# Reading a nanobody interface, one swap at a time

Our target is molybdopterin converting factor subunit 1 from Alteromonas, a small protein that carries sulfur for molybdenum cofactor synthesis. The binder is a nanobody, numbered sequentially along the chain shown.

Target: MQVSVQFFAQLREQLGCQRVRIEVTDPASMKDVKDALARHFPDQADVFDSPLLMACNQQLVDGSHQVNASDELALFPPVTGG

Starting binder: EVQLVESGGGQVETGGSLRLSCQASGSLEHLIFMAWFRQRPGKEREFVATIMIKTGRLTYGSSVKGRFTISRDNAKSTVYLQMNSLKPEDTAVYYCYAVDEDSASWGQGTQVTVSS

Here is the predicted structure of the unmutated complex.
């Protein structure tokens, strides 16, 4: 299935794009989406190993959350550090 | 980049209440969400509450649901955290966090101490 992922804030600038459509194997979790994004952006793969904030349909979720092809997925910079 | 200033922390007895404020440097309408996180002594920063700006949708951490309420005042560019029925376990530095399309920003934090 194909999913659309939007990137925000410093993450968007680091990746150099606002949105990507990627293929994931159904059934898929948000972690599976992150793994697919790491393959799509091989030069920034380490970004997707960090504890990014993730949203599905305007609700913050964790990596175990199951996704559907129609879901609105968003990633934000990690909450660690500071 | 959005600047955030927290206030309202302090010391309170178990069962008491505090209201934290987080004032943003610009209009809230440009933000995607604002959130509260906290860092308890010796622990990692943990999620407390969030408000999605466009929809008004609220989310709470399981340890605070039913006791804490996040709200906003767009005219004052401020997000609040009303904390009721406070417990010693709620002792932490509370951080405001805001995300817009271009940046994510943290406040400096405000200390909340709940005594027995």
């Amino acid at each position: 299935m194909q999913v659309s992922v939007q990137f925000f804030a410093q993450l968007r600038e680091q990746l150099g794009c606002q949105r990507v459509r990627i293929e994931v194997t159904d059934p898929a979790s948000m972690k599976d989406v992150k793994d697919a994004l790491a393959r799509h952006f091989p030069d920034q793969a380490d970004v997707f190993d960090s504890p990014l904030l993730m949203a599905c349909n305007q609700q913050l979720v964790d990596g175990s959350h199951q996704v559907n092809a129609s879901d609105e997925l968003a990633l934000f910079p990690p909450v660690t550090g500071g | 980049e959005v600047q955030l200033v927290e206030s309202g922390g302090g010391q309170v007895e178990t069962g008491g209440s505090l209201r934290l404020s987080c004032q943003a440097s610009g209009s809230l309408e440009h933000l995607i969400f604002m959130a509260w996180f906290r860092q308890r002594p010796g622990k990692e920063r943990e999620f407390v509450a969030t408000i999605m700006i466009k929809t008004g949708r609220l989310t709470y951490g399981s340890s605070v649901k039913g006791r804490f309420t996040i709200s906003r005042d767009n005219a004052k560019s401020t997000v609040y955290l009303q904390m009721n029925s406070l417990k010693p376990e709620d002792t932490a530095v509370y951080y405001c966090y805001a995300v817009d399309e271009d940046s994510a920003s943290w406040g400096q934090g405000t200390q909340v101490t709940v005594s027995s």

Every structure and every outcome here comes from computation; nobody has tested these proteins at the bench.

In the starting model, the middle of the binder is greasy. I32 and F33 in CDR1 and V99 in CDR3 meet the target's F76, while F33, framework F37 and Y97 reach its L53. To one side, CDR2 lies along the target's polar loop N57-Q58-Q59, with L60 next door. To the other, CDR3's E101 and D102 form salt bridges with the target's R12, and E101 also pairs backbone to backbone with A9. Each mutant is compared with the best design so far, the parent.

## 1. R57Y

We begin in CDR2. R57 hydrogen-bonds to the backbone of the target's N57 and lies against Q58. The swap trades a long, charged side chain for an aromatic one with a hydroxyl.

Under R57Y, binding to the target is predicted to be about unaffected. Y57 moves to the target's Q59, touching it and hydrogen-bonding to it, while nearby T55 loses its hydrogen bond to Q58. One polar contact probably stands in for another. The parent stays.

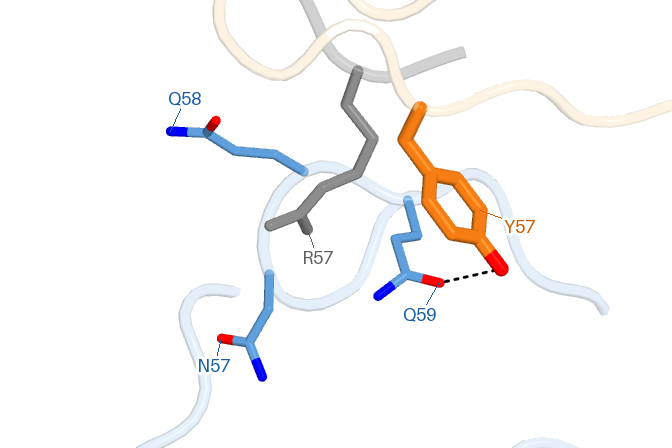
Close-up of R57Y with the target's N57, Q58 and Q59; the old side chain is gray, the new one orange and the target's residues blue. Dashes in these pictures mark polar contacts in a single prediction; some don't hold up in repeat predictions, and the text doesn't count them.

## 2. Y97T/S103T

Two CDR3 swaps arrive together. Y97 rests on the target's L53; S103 only grazes A9 and Q10. Both become threonine.

By prediction, the Y97T/S103T mutant may well bind the target less tightly than the parent. Neither threonine gets a placement we can trust. Losing the aromatic ring beside L53 is a plausible cause, but the pair doesn't separate the two swaps. The parent stays.

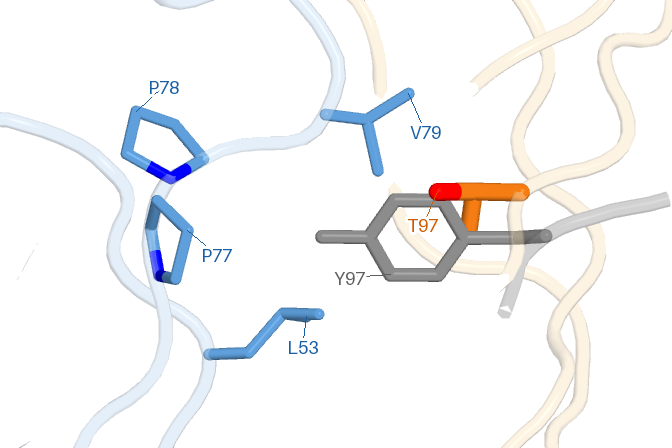
Close-up of Y97T with the target's L53, P77, P78 and V79.

## 3. L58I

L58, in CDR2, has no lasting contact with the target. Isoleucine has the same size and greasiness, only a different branching.

L58I is predicted to leave the binder's hold on the target about as it was in the parent. I58 finds no lasting contact either, which fits so mild a swap. T55 again loses its hydrogen bond to Q58, with no visible penalty. The parent stays.

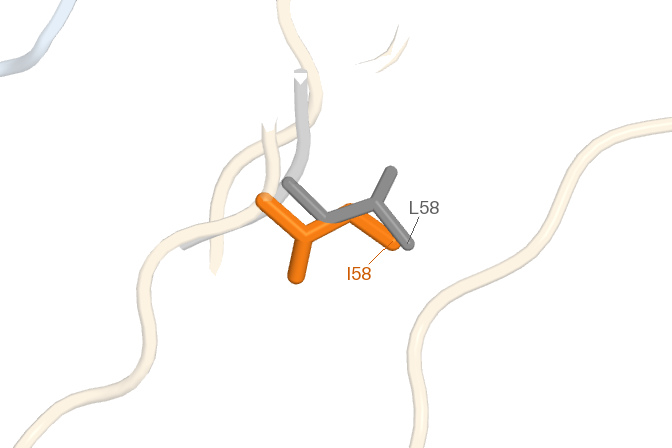
Close-up of L58I; no target residue is close enough to be drawn.

## 4. E101D

E101 is busy: a salt bridge with the target's R12, a backbone hydrogen bond to that same residue, and backbone pairing with A9. Aspartate keeps the charge on a shorter side chain.

Under E101D, binding to the target is predicted to be much the same. The salt bridge disappears, as does T55's bond to Q58, but both backbone links of residue 101 remain. Perhaps those links matter more here than the side chain's charge. The parent stays.

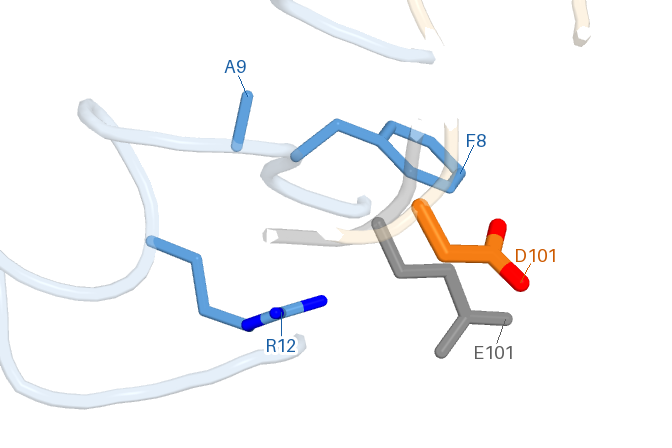
Close-up of E101D with the target's F8, A9 and R12.

## 5. M52N

M52 sits in CDR2 against the target's Q58. Asparagine is shorter and much more polar.

The M52N mutant, on this prediction, may well bind the target less tightly than the parent. N52 has no reliable position in the model. The likely loss is greasy bulk that a small amide can't replace. The parent stays.

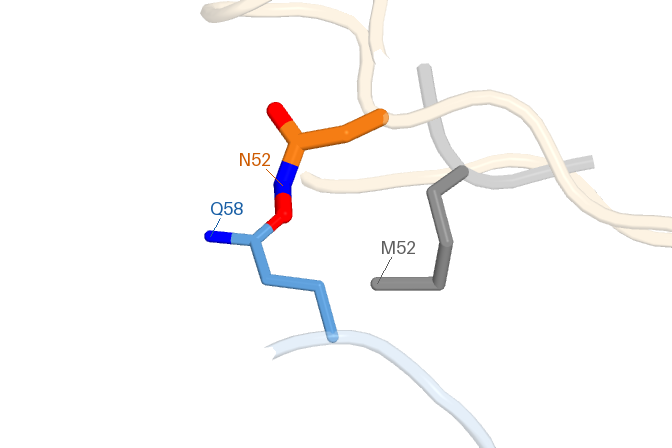
Close-up of M52N with the target's Q58.

## 6. R57N

Back to R57, which still bonds to the backbone of the target's N57 and lies on Q58. This time the replacement is asparagine: short, polar and uncharged.

R57N is predicted to leave the binder's hold on the target tighter than the parent's. N57 of the binder now hydrogen-bonds to the backbone of the target's Q58. Yet F47 loses its contact with L60, and T55 its bond to Q58, so the contacts alone don't explain the gain. A compact polar side chain may simply suit this spot better than a bulky one. R57N joins the parent.

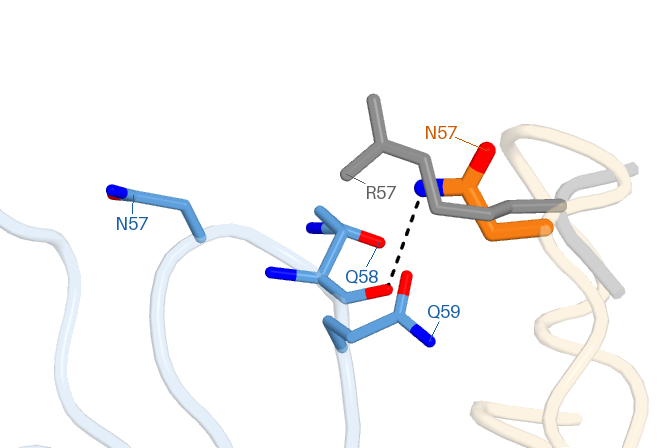
Close-up of R57N with the target's N57, Q58 and Q59.

## 7. M52F

At position 52, methionine still touches only Q58. Phenylalanine keeps the greasy character and adds an aromatic ring.

Under M52F, binding to the target is predicted to be better. F52 spreads over the target's A55, Q58, Q59 and L60, and F47 regains L60. A104 gives up a backbone hydrogen bond to Q10. The wider apolar contact is the likely reason for the gain. M52F joins the parent.

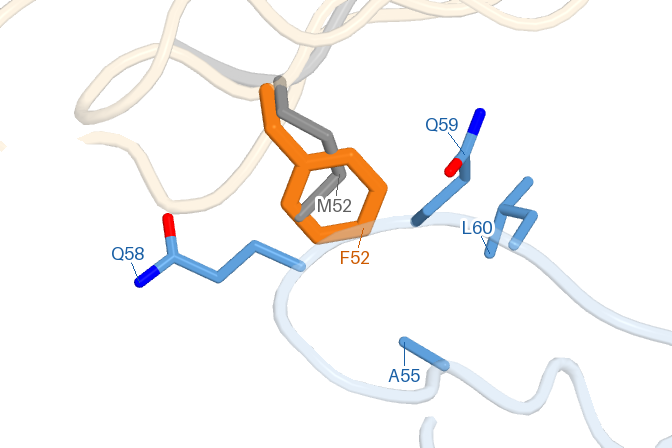
Close-up of M52F with the target's A55, Q58, Q59 and L60.

## 8. F33Y/Y97W

Now two aromatics change at once. F33 lies against the target's F76, and Y97 against L53. F33Y adds a hydroxyl; Y97W enlarges the ring system.

The F33Y/Y97W mutant is predicted to fare far worse, and may well bind the target much less tightly than the parent. Neither new side chain is placed with confidence. A polar hydroxyl in a greasy area could hurt, and so could extra bulk; this pair can't say which. The parent stays.

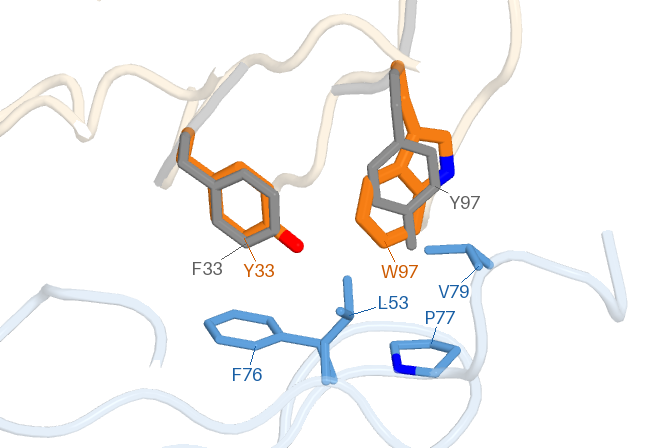
Close-up of Y97W and F33Y with the target's L53, F76, P77 and V79.

## 9. E101Q

E101 in the current parent touches the target's F8 and pairs with A9 through the backbone; its salt bridge to R12 isn't seen in this model. Glutamine keeps nearly the same size but drops the charge.

E101Q is predicted to leave the binder's hold on the target about as it was. Q101 keeps both contacts, and A104 recovers its backbone bond to Q10. With the backbone pairing intact, losing the charge seems tolerable. The parent stays.

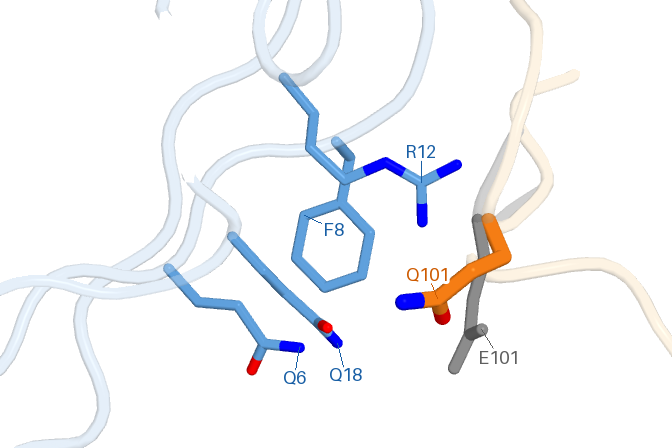
Close-up of E101Q with the target's Q6, F8, R12 and Q18.

## 10. K54E/L58I

K54 merely brushes the target's Q58. L58 now makes a backbone hydrogen bond to Q59. The swaps reverse the charge at 54 and bring back isoleucine at 58.

Under K54E/L58I, binding to the target is predicted to be better. E54 gains a hydrogen bond to Q58, and I58 keeps the backbone bond to Q59. L58I made little difference in an earlier parent, so the new bond from E54 is the more likely source, though K54E is never tried alone. Both swaps join the parent.

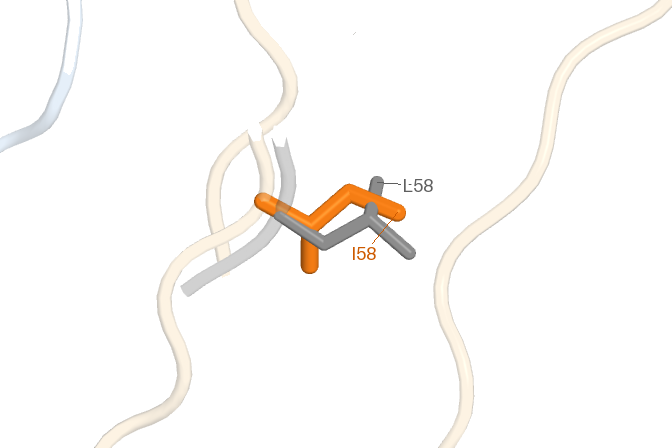
Close-up of L58I; no target residue is close enough to be drawn.

## 11. T59A/D100K

Two lightly engaged residues change here. T59 skims the target's Q59 and L60, and D100 skims F8 and A9. One swap trims a side chain; the other turns a negative charge positive.

The T59A/D100K mutant, as predicted, may well bind the target less tightly than the parent. A59 keeps only a faint touch on Q59, K100 touches what D100 did, and E101 even gains a backbone bond to R12. The contacts don't explain the drop or divide the blame. The parent stays.

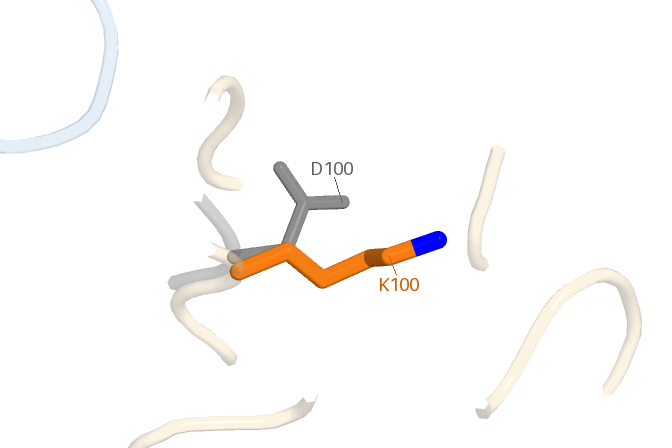
Close-up of D100K; no target residue is close enough to be drawn.

## 12. F33W

F33 rests on the target's L53 and F76. Tryptophan is also aromatic, but larger.

F33W is predicted to leave the binder's hold on the target looser than the parent's. W33 keeps both contacts and adds L60, so touching more residues isn't enough. The extra bulk may fit poorly. The parent stays.

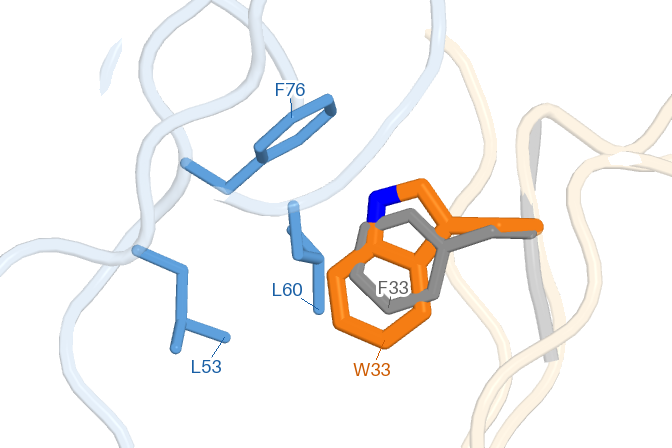
Close-up of F33W with the target's L53, L60 and F76.

## 13. T59V

T59 returns alone, with its light touch on Q59 and L60. Valine has nearly the same size but no hydroxyl.

Under T59V, binding to the target is predicted to be worse. V59 presses more firmly on Q59, yet I58 loses its backbone bond to that residue and E101 its salt bridge with R12. Greasier contact with a polar glutamine may be a poor trade. The parent stays.

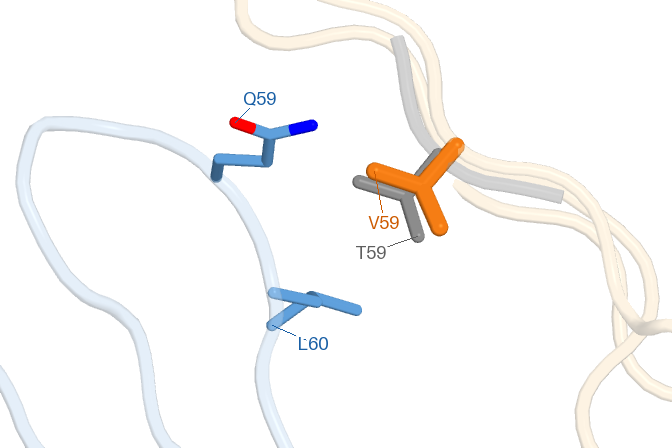
Close-up of T59V with the target's Q59 and L60.

## 14. S103Y

S103 just reaches the target's A9. Tyrosine offers much more surface, and a ring.

The S103Y mutant is predicted to be roughly level, and may well bind the target as tightly as the parent. Y103 makes only glancing contact with A9 and Q10, so the added size apparently finds little to hold. The parent stays.

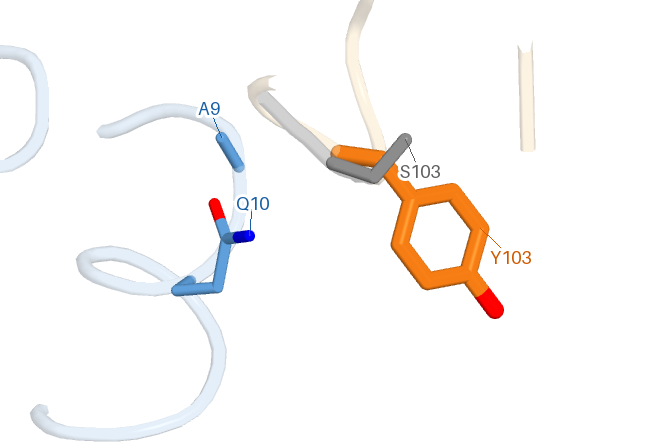
Close-up of S103Y with the target's A9 and Q10.

## 15. T55K/A104D

These swaps sit in different loops. T55 in CDR2 hydrogen-bonds to the target's Q58 and lies against it; A104 in CDR3 grazes A9 and Q10. Each gains a charge, positive at 55 and negative at 104.

T55K/A104D is predicted to leave the binder's hold on the target tighter than the parent's. K55 holds Q58 through its own backbone, D104 settles on A9, and E101 gains a backbone bond to R12. Firmer CDR3 contact may help, but the two swaps aren't separated. Both join the parent.

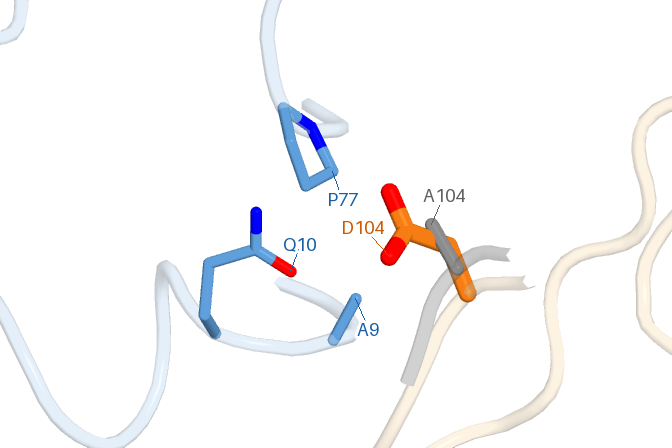
Close-up of A104D with the target's A9, Q10 and P77.

## 16. F33L/K55S

F33 lies on the target's F76, and K55 on Q58, with a backbone hydrogen bond. Leucine removes the ring at 33; serine removes the charge and length at 55.

Under F33L/K55S, binding to the target is predicted to be worse. L33 still touches F76, and S55 even adds a side-chain bond to Q58. The binder's N57 loses its bond to the backbone of the target's N57. The missing ring at 33 is a reasonable suspect, not a proven one. The parent stays.

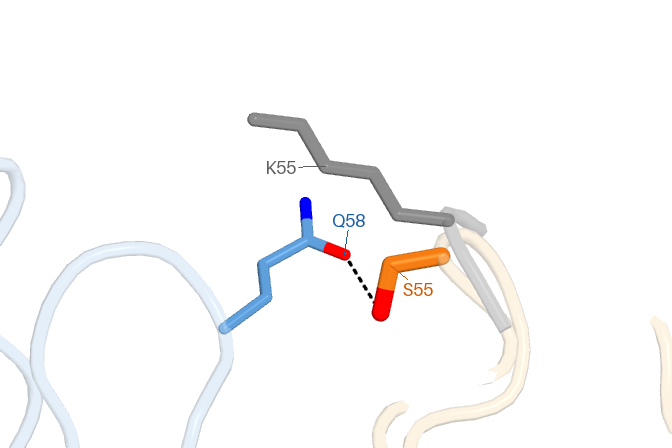
Close-up of K55S with the target's Q58.

## 17. F52S/E101V

F52 covers the target's A55, Q58, Q59, L60 and F76. E101 touches F8, pairs with A9, and holds R12 by backbone bond and salt bridge. Serine is small and polar; valine is greasy and uncharged.

The F52S/E101V mutant is predicted to do far worse, and may well bind the target much less tightly than the parent. Neither new residue can be placed confidently. Losing the broad apolar contact of F52 probably contributes, but E101V changes at the same time. The parent stays.

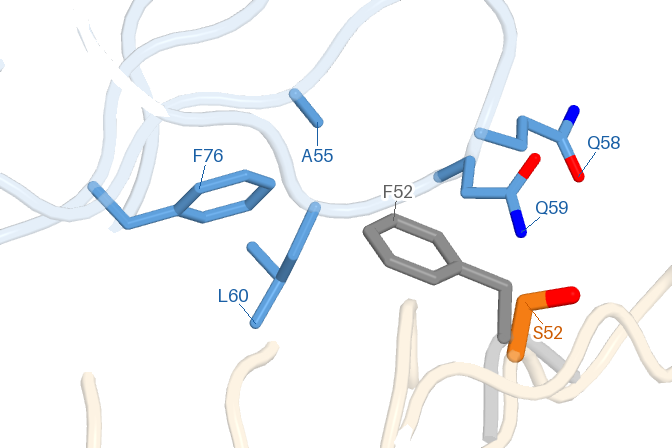
Close-up of F52S, laid onto the earlier design's pose, with the target's A55, Q58, Q59, L60 and F76.

## 18. F33Y

F33Y now comes by itself. The parent's phenylalanine lies against F76, and the swap adds just one hydroxyl.

F33Y is predicted to leave the binder's hold on the target far looser than the parent's. Y33 still touches F76, though F37 loses L53. A polar group in greasy surroundings is the likely problem. The parent stays.

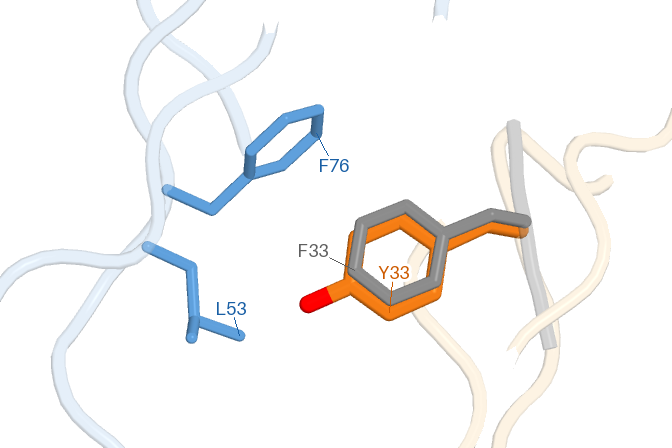
Close-up of F33Y with the target's L53 and F76.

## The design we end with

The best design carries M52F, K54E, T55K, R57N, L58I and A104D. It is predicted to bind far better than the start, and its modelled interface is a confident one.

Final binder: EVQLVESGGGQVETGGSLRLSCQASGSLEHLIFMAWFRQRPGKEREFVATIFIEKGNITYGSSVKGRFTISRDNAKSTVYLQMNSLKPEDTAVYYCYAVDEDSDSWGQGTQVTVSS

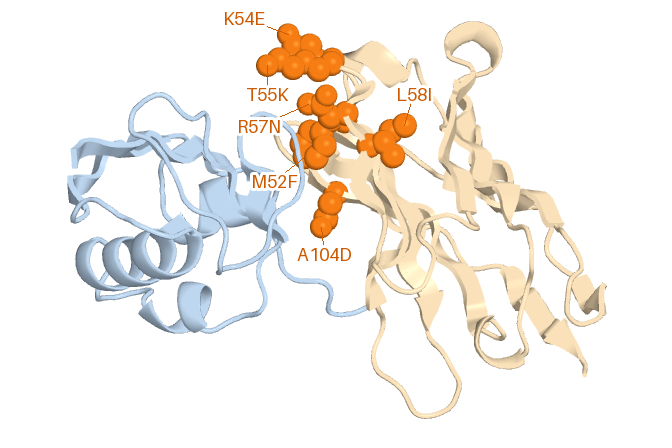
The whole final complex, target pale blue and binder pale orange, with the side chains that differ from the start as orange spheres.

## What this target wants from a binder

The predictions favor a greasy center with polar edges. At 33, keep phenylalanine: tyrosine and tryptophan each lose when tried alone, and leucine loses in company. At 52, choose a broad apolar side chain; phenylalanine beats methionine, and asparagine falls behind it. I32, F37, F47 and V99 add to this apolar surface around the target's F76, L53 and L60, though none of them is varied here.

Along the target's N57-Q58-Q59 loop, the predictions favor compact polarity at 57, where asparagine beats arginine and tyrosine only matches arginine. Glutamate at 54 looks useful for its bond to Q58, and lysine at 55 is acceptable, but both arrive with partners. Isoleucine or leucine serves at 58. Keep threonine at 59, since valine loses there.

On the CDR3 side, preserve the backbone pairing of 101 with A9. Aspartate and glutamine hold level there, so the exact side chain seems flexible; valine is tested only in a losing pair. Keep tyrosine at 97 for now, since both alternatives come in losing pairs. Aspartate at 104 arrives in a winning pair, and 103 tolerates tyrosine without reward.

Above all, avoid polar groups in the greasy center, and don't count contacts as if each were worth the same: F33W gains one and still loses ground.